Scientist: The surface this binder covers is mostly helical, a patch of hydrophobic side chains with acidic ones around it. It belongs to a plasmid stabilization system protein from Acidobacteriota.

The target sequence is: MSQAYRLTAQAEADVAAIADFIAADSIDVALKVVLALEDTFVLVATQPGIGHAREDLTNRPLKFWSVYSYLVVYDPASEPLTVVAVLHGARDVANILKDI

The starting 78-residue minibinder is: EEEEEEEELKELRRIIRKFLRKISRERGKKKGLDSYVDFSGLTPEDLEELFYAFLAETGASFSTFYRVLRAVREELAA

Backbone model:
Amino acid sequence: MSQAYRLTAQAEADVAAIADFIAADSIDVALKVVLALEDTFVLVATQPGIGHAREDLTNRPLKFWSVYSYLVVYDPASEPLTVVAVLHGARDVANILKDI
Amino acid sequence: EEEEEEEELKELRRIIRKFLRKISRERGKKKGLDSYVDFSGLTPEDLEELFYAFLAETGASFSTFYRVLRAVREELAA
Repeated sequence: MSQAYRLTAQAEADVAAIADFIAADSIDVALKVVLALEDTFVLVATQPGIGHAREDLTNRPLKFWSVYSYLVVYDPASEPLTVVAVLHGARDVANILKDI
Repeated sequence: EEEEEEEELKELRRIIRKFLRKISRERGKKKGLDSYVDFSGLTPEDLEELFYAFLAETGASFSTFYRVLRAVREELAA
């Protein structure tokens, strides 16, 4: 089967940072998180409409989907489905998205 | 340099494949299946074992391990 999604350079960096941060404490948890993120990327690629628009966070046509304490940010109109960022949900997402 | 990084990534992929074949054999894949790699049957413990073997040989970070593993998985699925 062909892969139905891609990650931007920013999203790749986000996943790497999350994974390495968790792995410093627990390899087992880091594995669970990256596998859950992969499942989420497949889900939003399969059902691009499932995420939530957050006009309070960005004026870009992006959608948001939560997994654990993380927020997967993607472009629902993209082909292949493009994941733009993966952000920690406790952070100020609106300010972070201004930089990307 | 960029050329050295490309060669390093190729070597990392080779090392991951080596360990995947070893795990596949140890998990009781029967005779005649040595070249077969089945990602769908790997447990969290298998993946942890794979990471530590990879780390011991390469010194690479967990995120590098995961990125290389993902690339190999995509290659084998193609």

Colleague: The binder meets that patch with its second and third helices. All structures and outcomes here are computed rather than measured, with each effect inferred by comparing predicted interfaces. The best design so far serves as the template for each variant.

Scientist: What happens with p.Ser61Asp, p.Phe62Ser and p.Tyr66Phe in the binder?

Colleague: Ser61, in a loop, grazes target Asp20. On the third helix, Phe62 lies against target Ala19, Ala23, Ile27, Ala30, Leu31 and Val34, while Tyr66 rests on Val34 and hydrogen-bonds to Glu38. The variant underperforms in silico, with no reliable placement on the target. Serine probably leaves the hydrophobic patch uncovered, though any of the replacements could contribute.

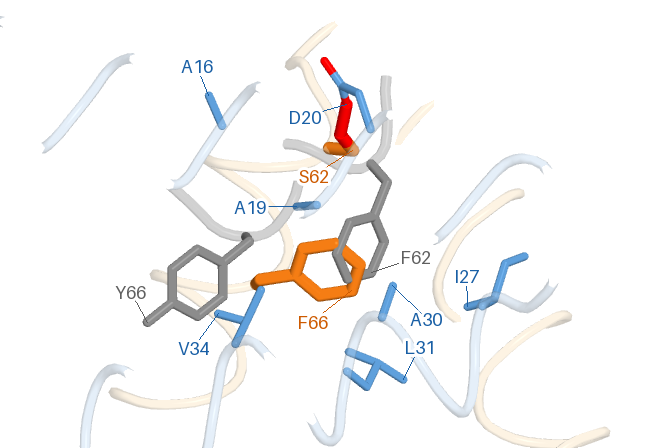
Replacements p.Phe62Ser and p.Tyr66Phe near target Ala19, Ile27, Leu31 and Val34, with old side chains gray, new ones orange and target residues blue. The close-ups each come from a single predicted structure, whose polar contacts are dashed; the text goes by what most predictions agree on, which may be fewer bonds.

Scientist: And p.Glu48Asp with p.Tyr52Phe, on the second helix?

Colleague: Both original residues touch target Ile27, and Glu48 also meets Leu31, close to the like charge of Asp28. In silico, this variant is about level with the template, which stays. Both new side chains only brush Ile27, but binder Leu47 now reaches it. Among other shifts, binder Arg70 trades target Glu12 for Glu38, and Arg73 loses its salt bridge. Gains and losses may cancel.

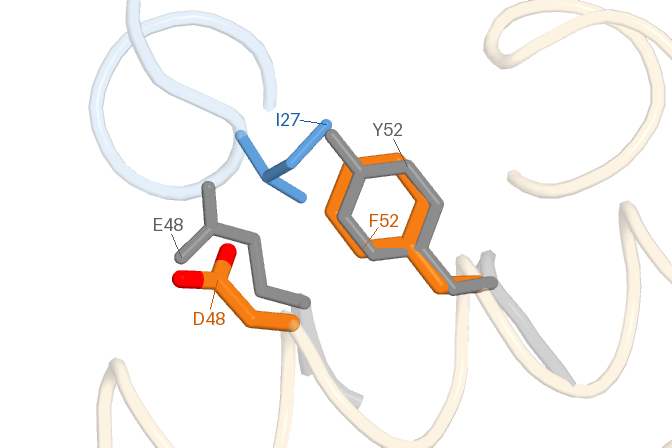
Replacements p.Glu48Asp and p.Tyr52Phe beside target Ile27, with the old binder superimposed on the new pose.

Scientist: What about p.Phe62Val and p.Tyr66Ile?

Colleague: These remove the ring on the central patch and the ring on target Val34 and Glu38. The pair underperforms in silico, and its binding mode is uncertain. Valine is hydrophobic, but may be too short to span the patch.

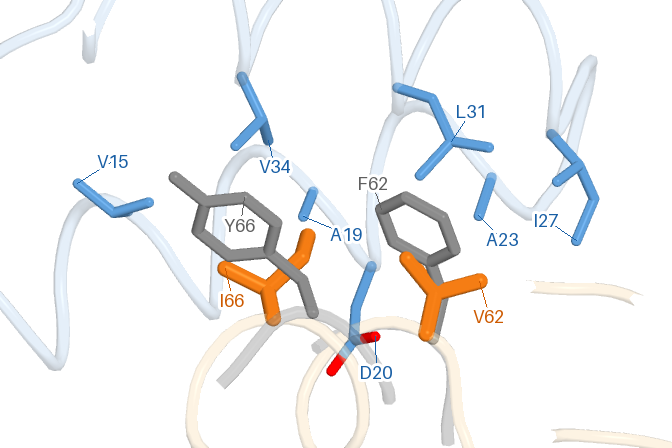
Replacements p.Phe62Val and p.Tyr66Ile among target Ala19, Ala23, Ile27, Leu31 and Val34.

Scientist: Suppose the serines change, with p.Ser61Asn and p.Ser63Ala.

Colleague: Ser61 only skims target Asp20, whereas Ser63 sits against Ala16 and hydrogen-bonds to Asp20 through both backbone and side chain. The result underperforms the template in silico and has no dependable pose. Alanine lacks the hydroxyl for that side-chain bond, a plausible cause, although the asparagine is not tested separately.

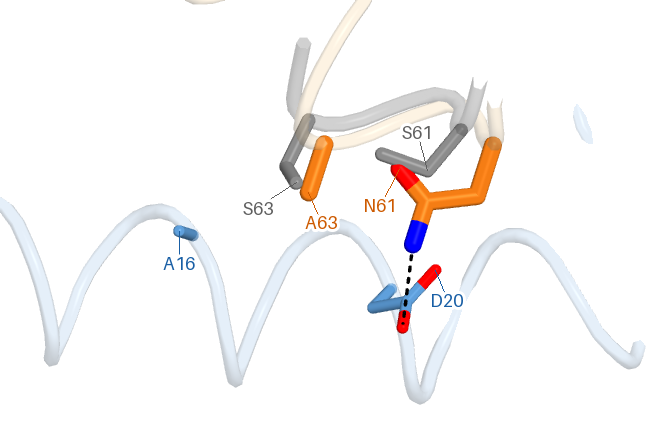
Replacements p.Ser61Asn and p.Ser63Ala next to target Ala16 and Asp20.

Scientist: How do p.Tyr52Asn and p.Phe62Leu fare?

Colleague: Tyr52 leans on target Ile27, which Phe62 also covers as part of the central patch. This variant underperforms in silico. Its position is unresolved, but leucine lacks the broad, flat face of phenylalanine and asparagine is small and polar, so both could leave Ile27 more exposed.

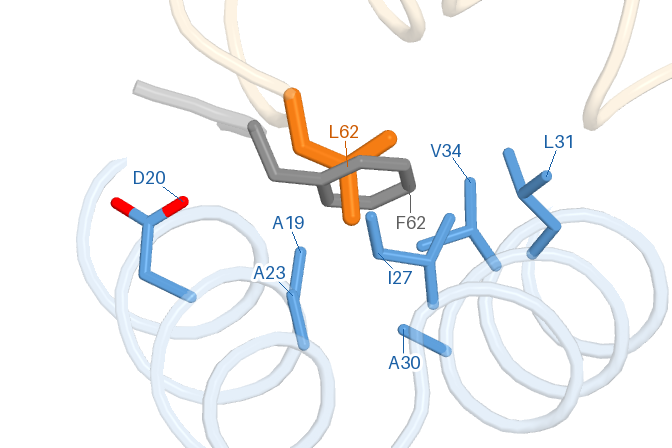
Replacement p.Phe62Leu facing target Ala19, Ala23, Ile27, Ala30, Leu31 and Val34.

Scientist: What of p.Ser61His with p.Glu74Pro?

Colleague: Ser61 has its light touch on target Asp20, and Glu74, late in the third helix, hydrogen-bonds to target Gln3. In silico the combination underperforms, without a trustworthy complex. Proline may disrupt the helix beside binder Arg73, which pairs with target Glu38, or histidine may fit the loop poorly.

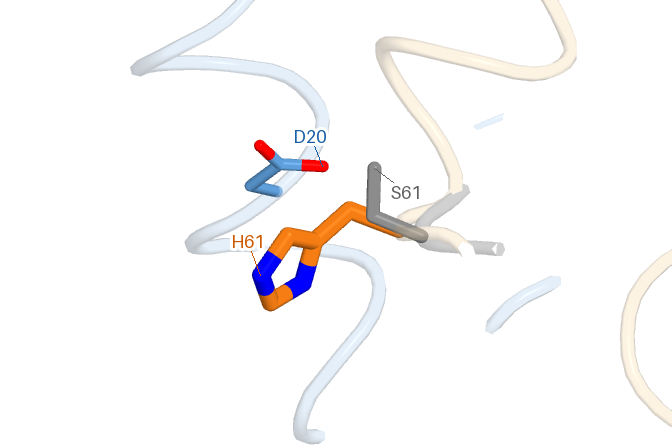
Replacement p.Ser61His near target Asp20.

Scientist: And p.Tyr66Ile together with p.Glu74Gln?

Colleague: Tyr66 hydrogen-bonds to target Glu38, and Glu74 to Gln3. The variant roughly matches the template in silico and is not carried forward. Ile66 keeps the contact with target Val34, Gln74 grazes Tyr5, and binder Phe62 slips off Val34. Both hydrogen bonds go, but binder Arg70 gains a salt bridge to Glu38, perhaps compensating. Isoleucine being tolerated here points to Val62 as the problem in the earlier pairing.

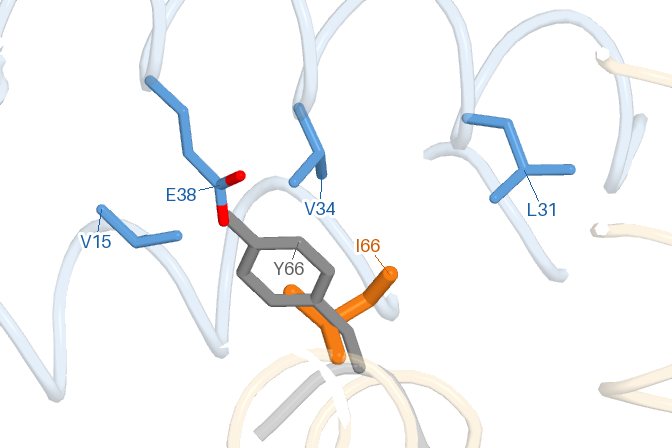
Replacement p.Tyr66Ile with target Val15, Leu31, Val34 and Glu38.

Scientist: What do p.Pro44Arg and p.Glu48Asp do?

Colleague: Pro44, early in the second helix, scarcely reaches target Asp28 and Leu31, while Glu48 lies on Ile27 and Leu31. Together the replacements underperform in silico, leaving the docking unclear. Arginine could in principle pair with Asp28, but it may suit Leu31 poorly and be repelled by nearby target Lys32.

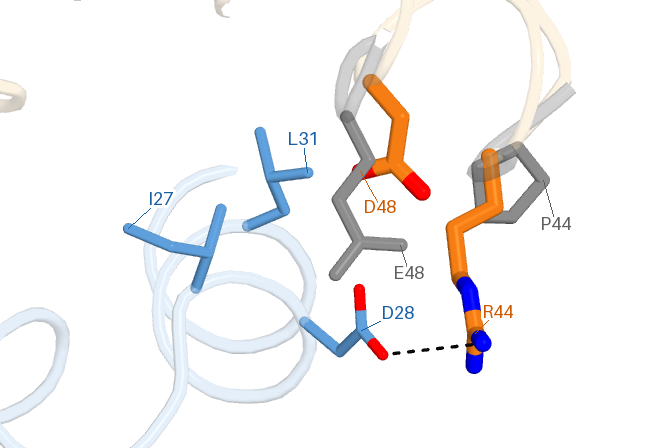
Replacements p.Pro44Arg and p.Glu48Asp near target Ile27, Asp28 and Leu31.

Scientist: How about p.Pro44Ile, p.Ser61Pro and p.Glu75Ala?

Colleague: Pro44 and Ser61 make only glancing contacts, and Glu75 has no lasting one. This variant outperforms in silico and becomes the template, with all three replacements. Ile44 settles against target Asp28, Leu31 and Lys32, Pro61 still just skims Asp20, and Ala75 stays clear. The added packing at 44 is the visible gain, though proline might also help by stiffening the loop.

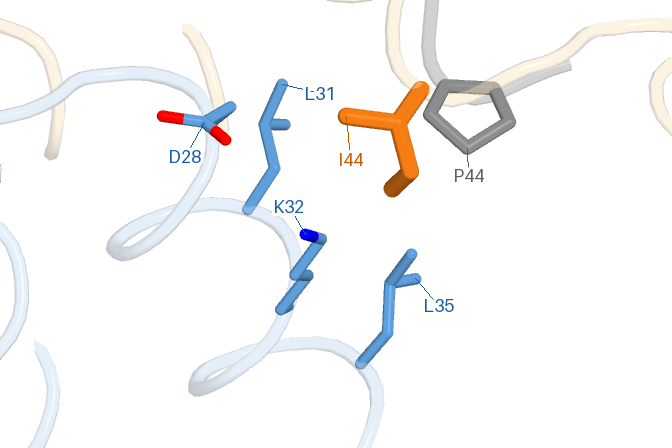
Replacement p.Pro44Ile alongside target Asp28, Leu31, Lys32 and Leu35.

Scientist: On that template, what follows from p.Glu48Asp and p.Tyr66Lys?

Colleague: Glu48 now rests on target Ile27, and Tyr66 still meets Val34 and Glu38. The variant underperforms by a wide margin in silico, with no credible pose. Lysine might seem a partner for Glu38, but a charge may be unwelcome over Val34. The shorter Asp48 could add to the loss, although it was tolerated once.

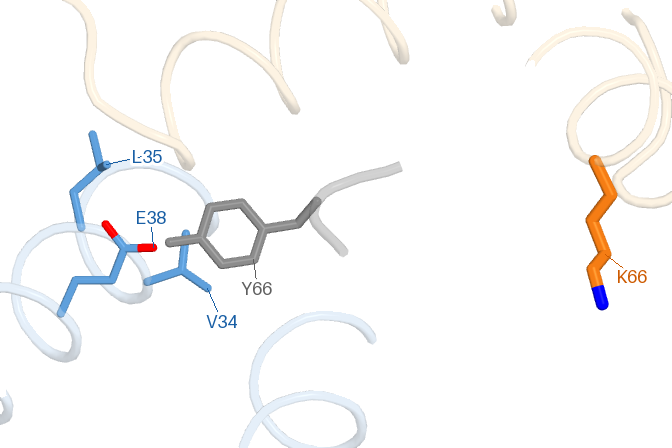
Replacement p.Tyr66Lys near target Val34, Leu35 and Glu38, with the variant overlaid on the earlier design's pose.

Scientist: What if the second helix takes p.Ile44Pro, p.Leu47Pro and p.Phe51Arg?

Colleague: Ile44 covers target Asp28, Leu31 and Lys32, Leu47 touches Leu31, and Phe51 touches Ile27. In silico this set underperforms badly, and no firm arrangement emerges. It strips hydrophobic side chains from the helix face, and proline at 47 probably distorts the helix too.

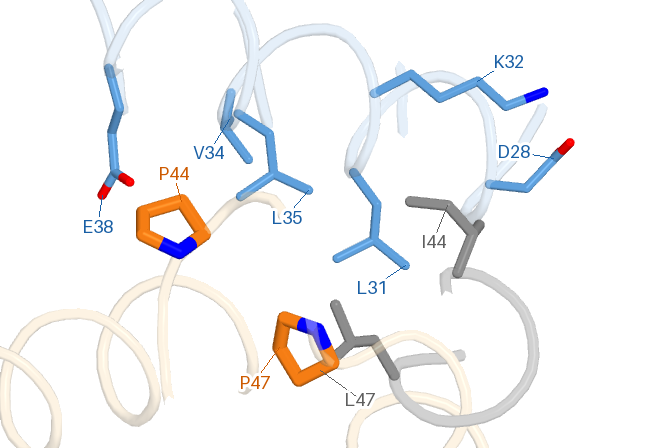
Replacements p.Ile44Pro and p.Leu47Pro near target Asp28, Leu31, Lys32 and Leu35, with the variant overlaid on the earlier design's pose.

Scientist: And p.Ser63Asp with p.Arg73Asn?

Colleague: Ser63 hydrogen-bonds to target Asp20, and Arg73 forms a salt bridge with Glu38. The pair heavily underperforms in silico. The pose is too uncertain to read, but one replacement would put acid against acid and the other removes a complementary charge.

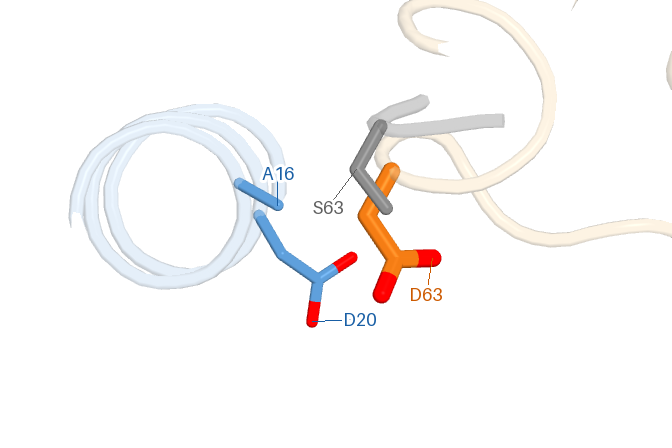
Replacement p.Ser63Asp beside target Ala16 and Asp20.

Scientist: What about p.Ile16Phe and p.Ala78Gln?

Colleague: Neither Ile16, in the binder's first helix, nor Ala78, at its end, makes steady contact with the target. The variant outperforms the template in silico, so both replacements are kept. The new residues also stay off the target, and the contacts do not explain the gain.

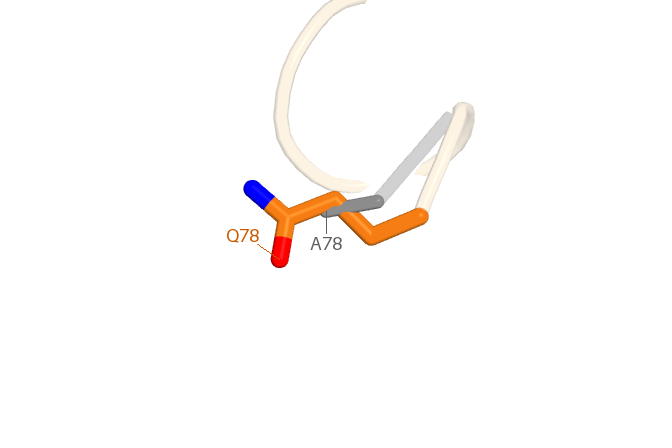
Replacement p.Ala78Gln, with no target residue near enough to draw.

Scientist: How does the binder respond to p.Asp38Glu and p.Leu69Arg?

Colleague: Its own Asp38, in a loop, and Leu69, in the third helix, have no persistent target contacts. This variant underperforms sharply in silico and cannot be placed reliably. The contacts offer no explanation, and either replacement might disturb the binder's own structure.

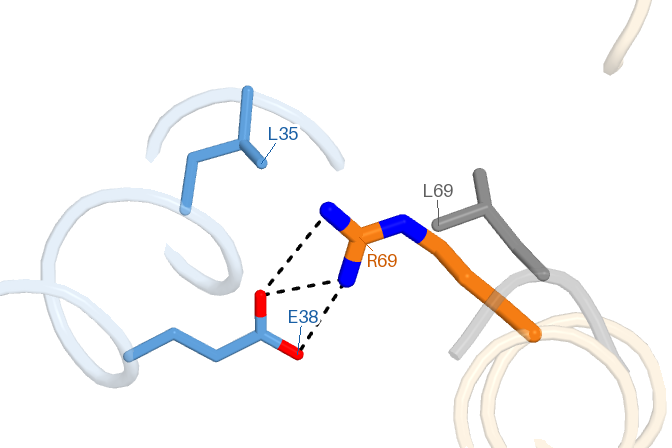
Replacement p.Leu69Arg near target Leu35 and Glu38.

Scientist: What comes of p.Ser63Asp, p.Tyr66Trp and p.Arg73Asn?

Colleague: Ser63 bonds to target Asp20, Tyr66 meets Val34 and Glu38, and Arg73 pairs with Glu38. In silico, the variant greatly underperforms. Asp63 keeps the backbone hydrogen bond but brings its negative charge close to Asp20. Trp66 touches Val34 and Glu38 without a hydrogen bond, and Asn73 hardly reaches Glu38. Repulsion and the lost salt bridge are likely causes, since the replacements at 63 and 73 also lose heavily without tryptophan.

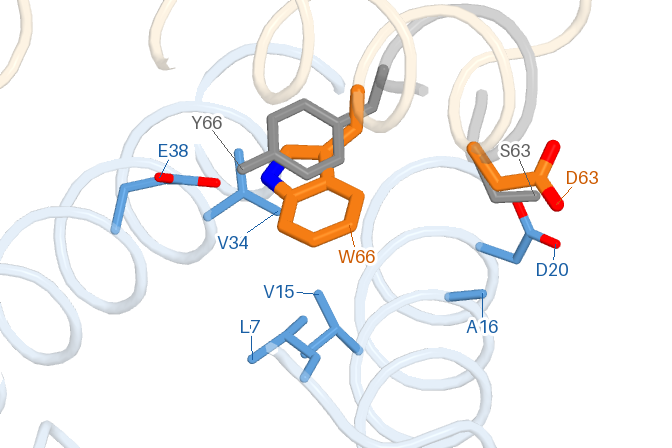
Replacements p.Ser63Asp and p.Tyr66Trp with target Ala16, Asp20, Val34 and Glu38.

Scientist: And p.Tyr66Val with p.Leu69Arg?

Colleague: Tyr66 lies on target Val34 and hydrogen-bonds to Glu38, while Leu69 has no steady partner there. This combination outperforms in silico and becomes the template. Val66 keeps the Val34 contact, Arg69 forms a salt bridge with Glu38, and binder Glu48 regains target Leu31. Valine may leave room for arginine to take over Glu38. That would fit Arg69 losing earlier beside tyrosine, though p.Asp38Glu could equally explain that result.

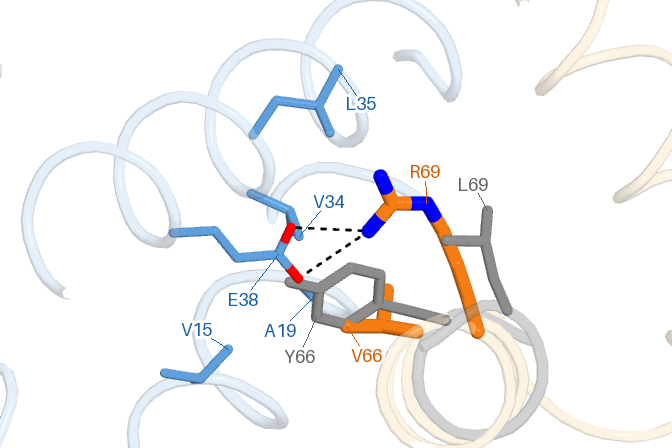
Replacements p.Tyr66Val and p.Leu69Arg with target Val34, Leu35 and Glu38.

Scientist: Which design is best overall?

Colleague: That last template, which far outperforms the start in silico and has a confidently predicted interface. It carries p.Ile16Phe, p.Pro44Ile, p.Ser61Pro, p.Tyr66Val, p.Leu69Arg, p.Glu75Ala and p.Ala78Gln.

Its sequence is: EEEEEEEELKELRRIFRKFLRKISRERGKKKGLDSYVDFSGLTIEDLEELFYAFLAETGAPFSTFVRVRRAVREALAQ

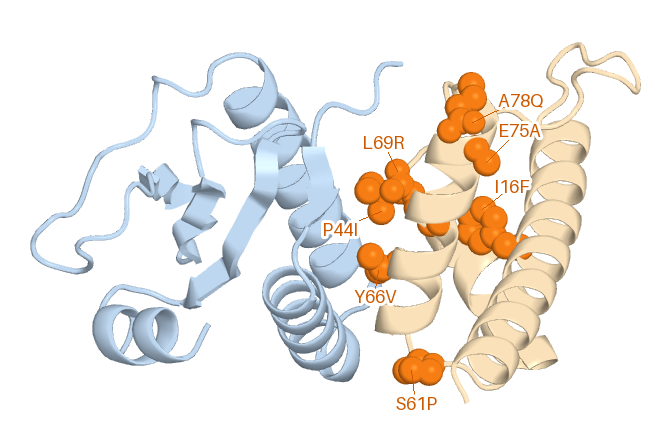
The final complex, with the target pale blue, the binder pale orange and side chains that differ from the start as orange spheres.

Scientist: So what does this target want from a binder?

Colleague: The predictions favor hydrophobic cover in the middle. Binder Phe62 spreads over target Ala19, Ala23, Ile27, Ala30 and Leu31, while Ile44, Leu47 and Phe51 line the stretch from Ile27 to Leu35. At 66, a compact hydrophobic side chain on Val34 is enough when arginines serve Glu38.

Around that core, they favor partners for the target's acids: Ser63 hydrogen-bonding to Asp20, Arg70 pairing with Glu12, and Arg69 and Arg73 with Glu38. Every variant combines replacements, so individual credit is uncertain. Still, the predictions argue against smaller side chains at 62, an acid at 63, losing Arg73, positive charges at 44 or 66, and prolines within the contacting helices.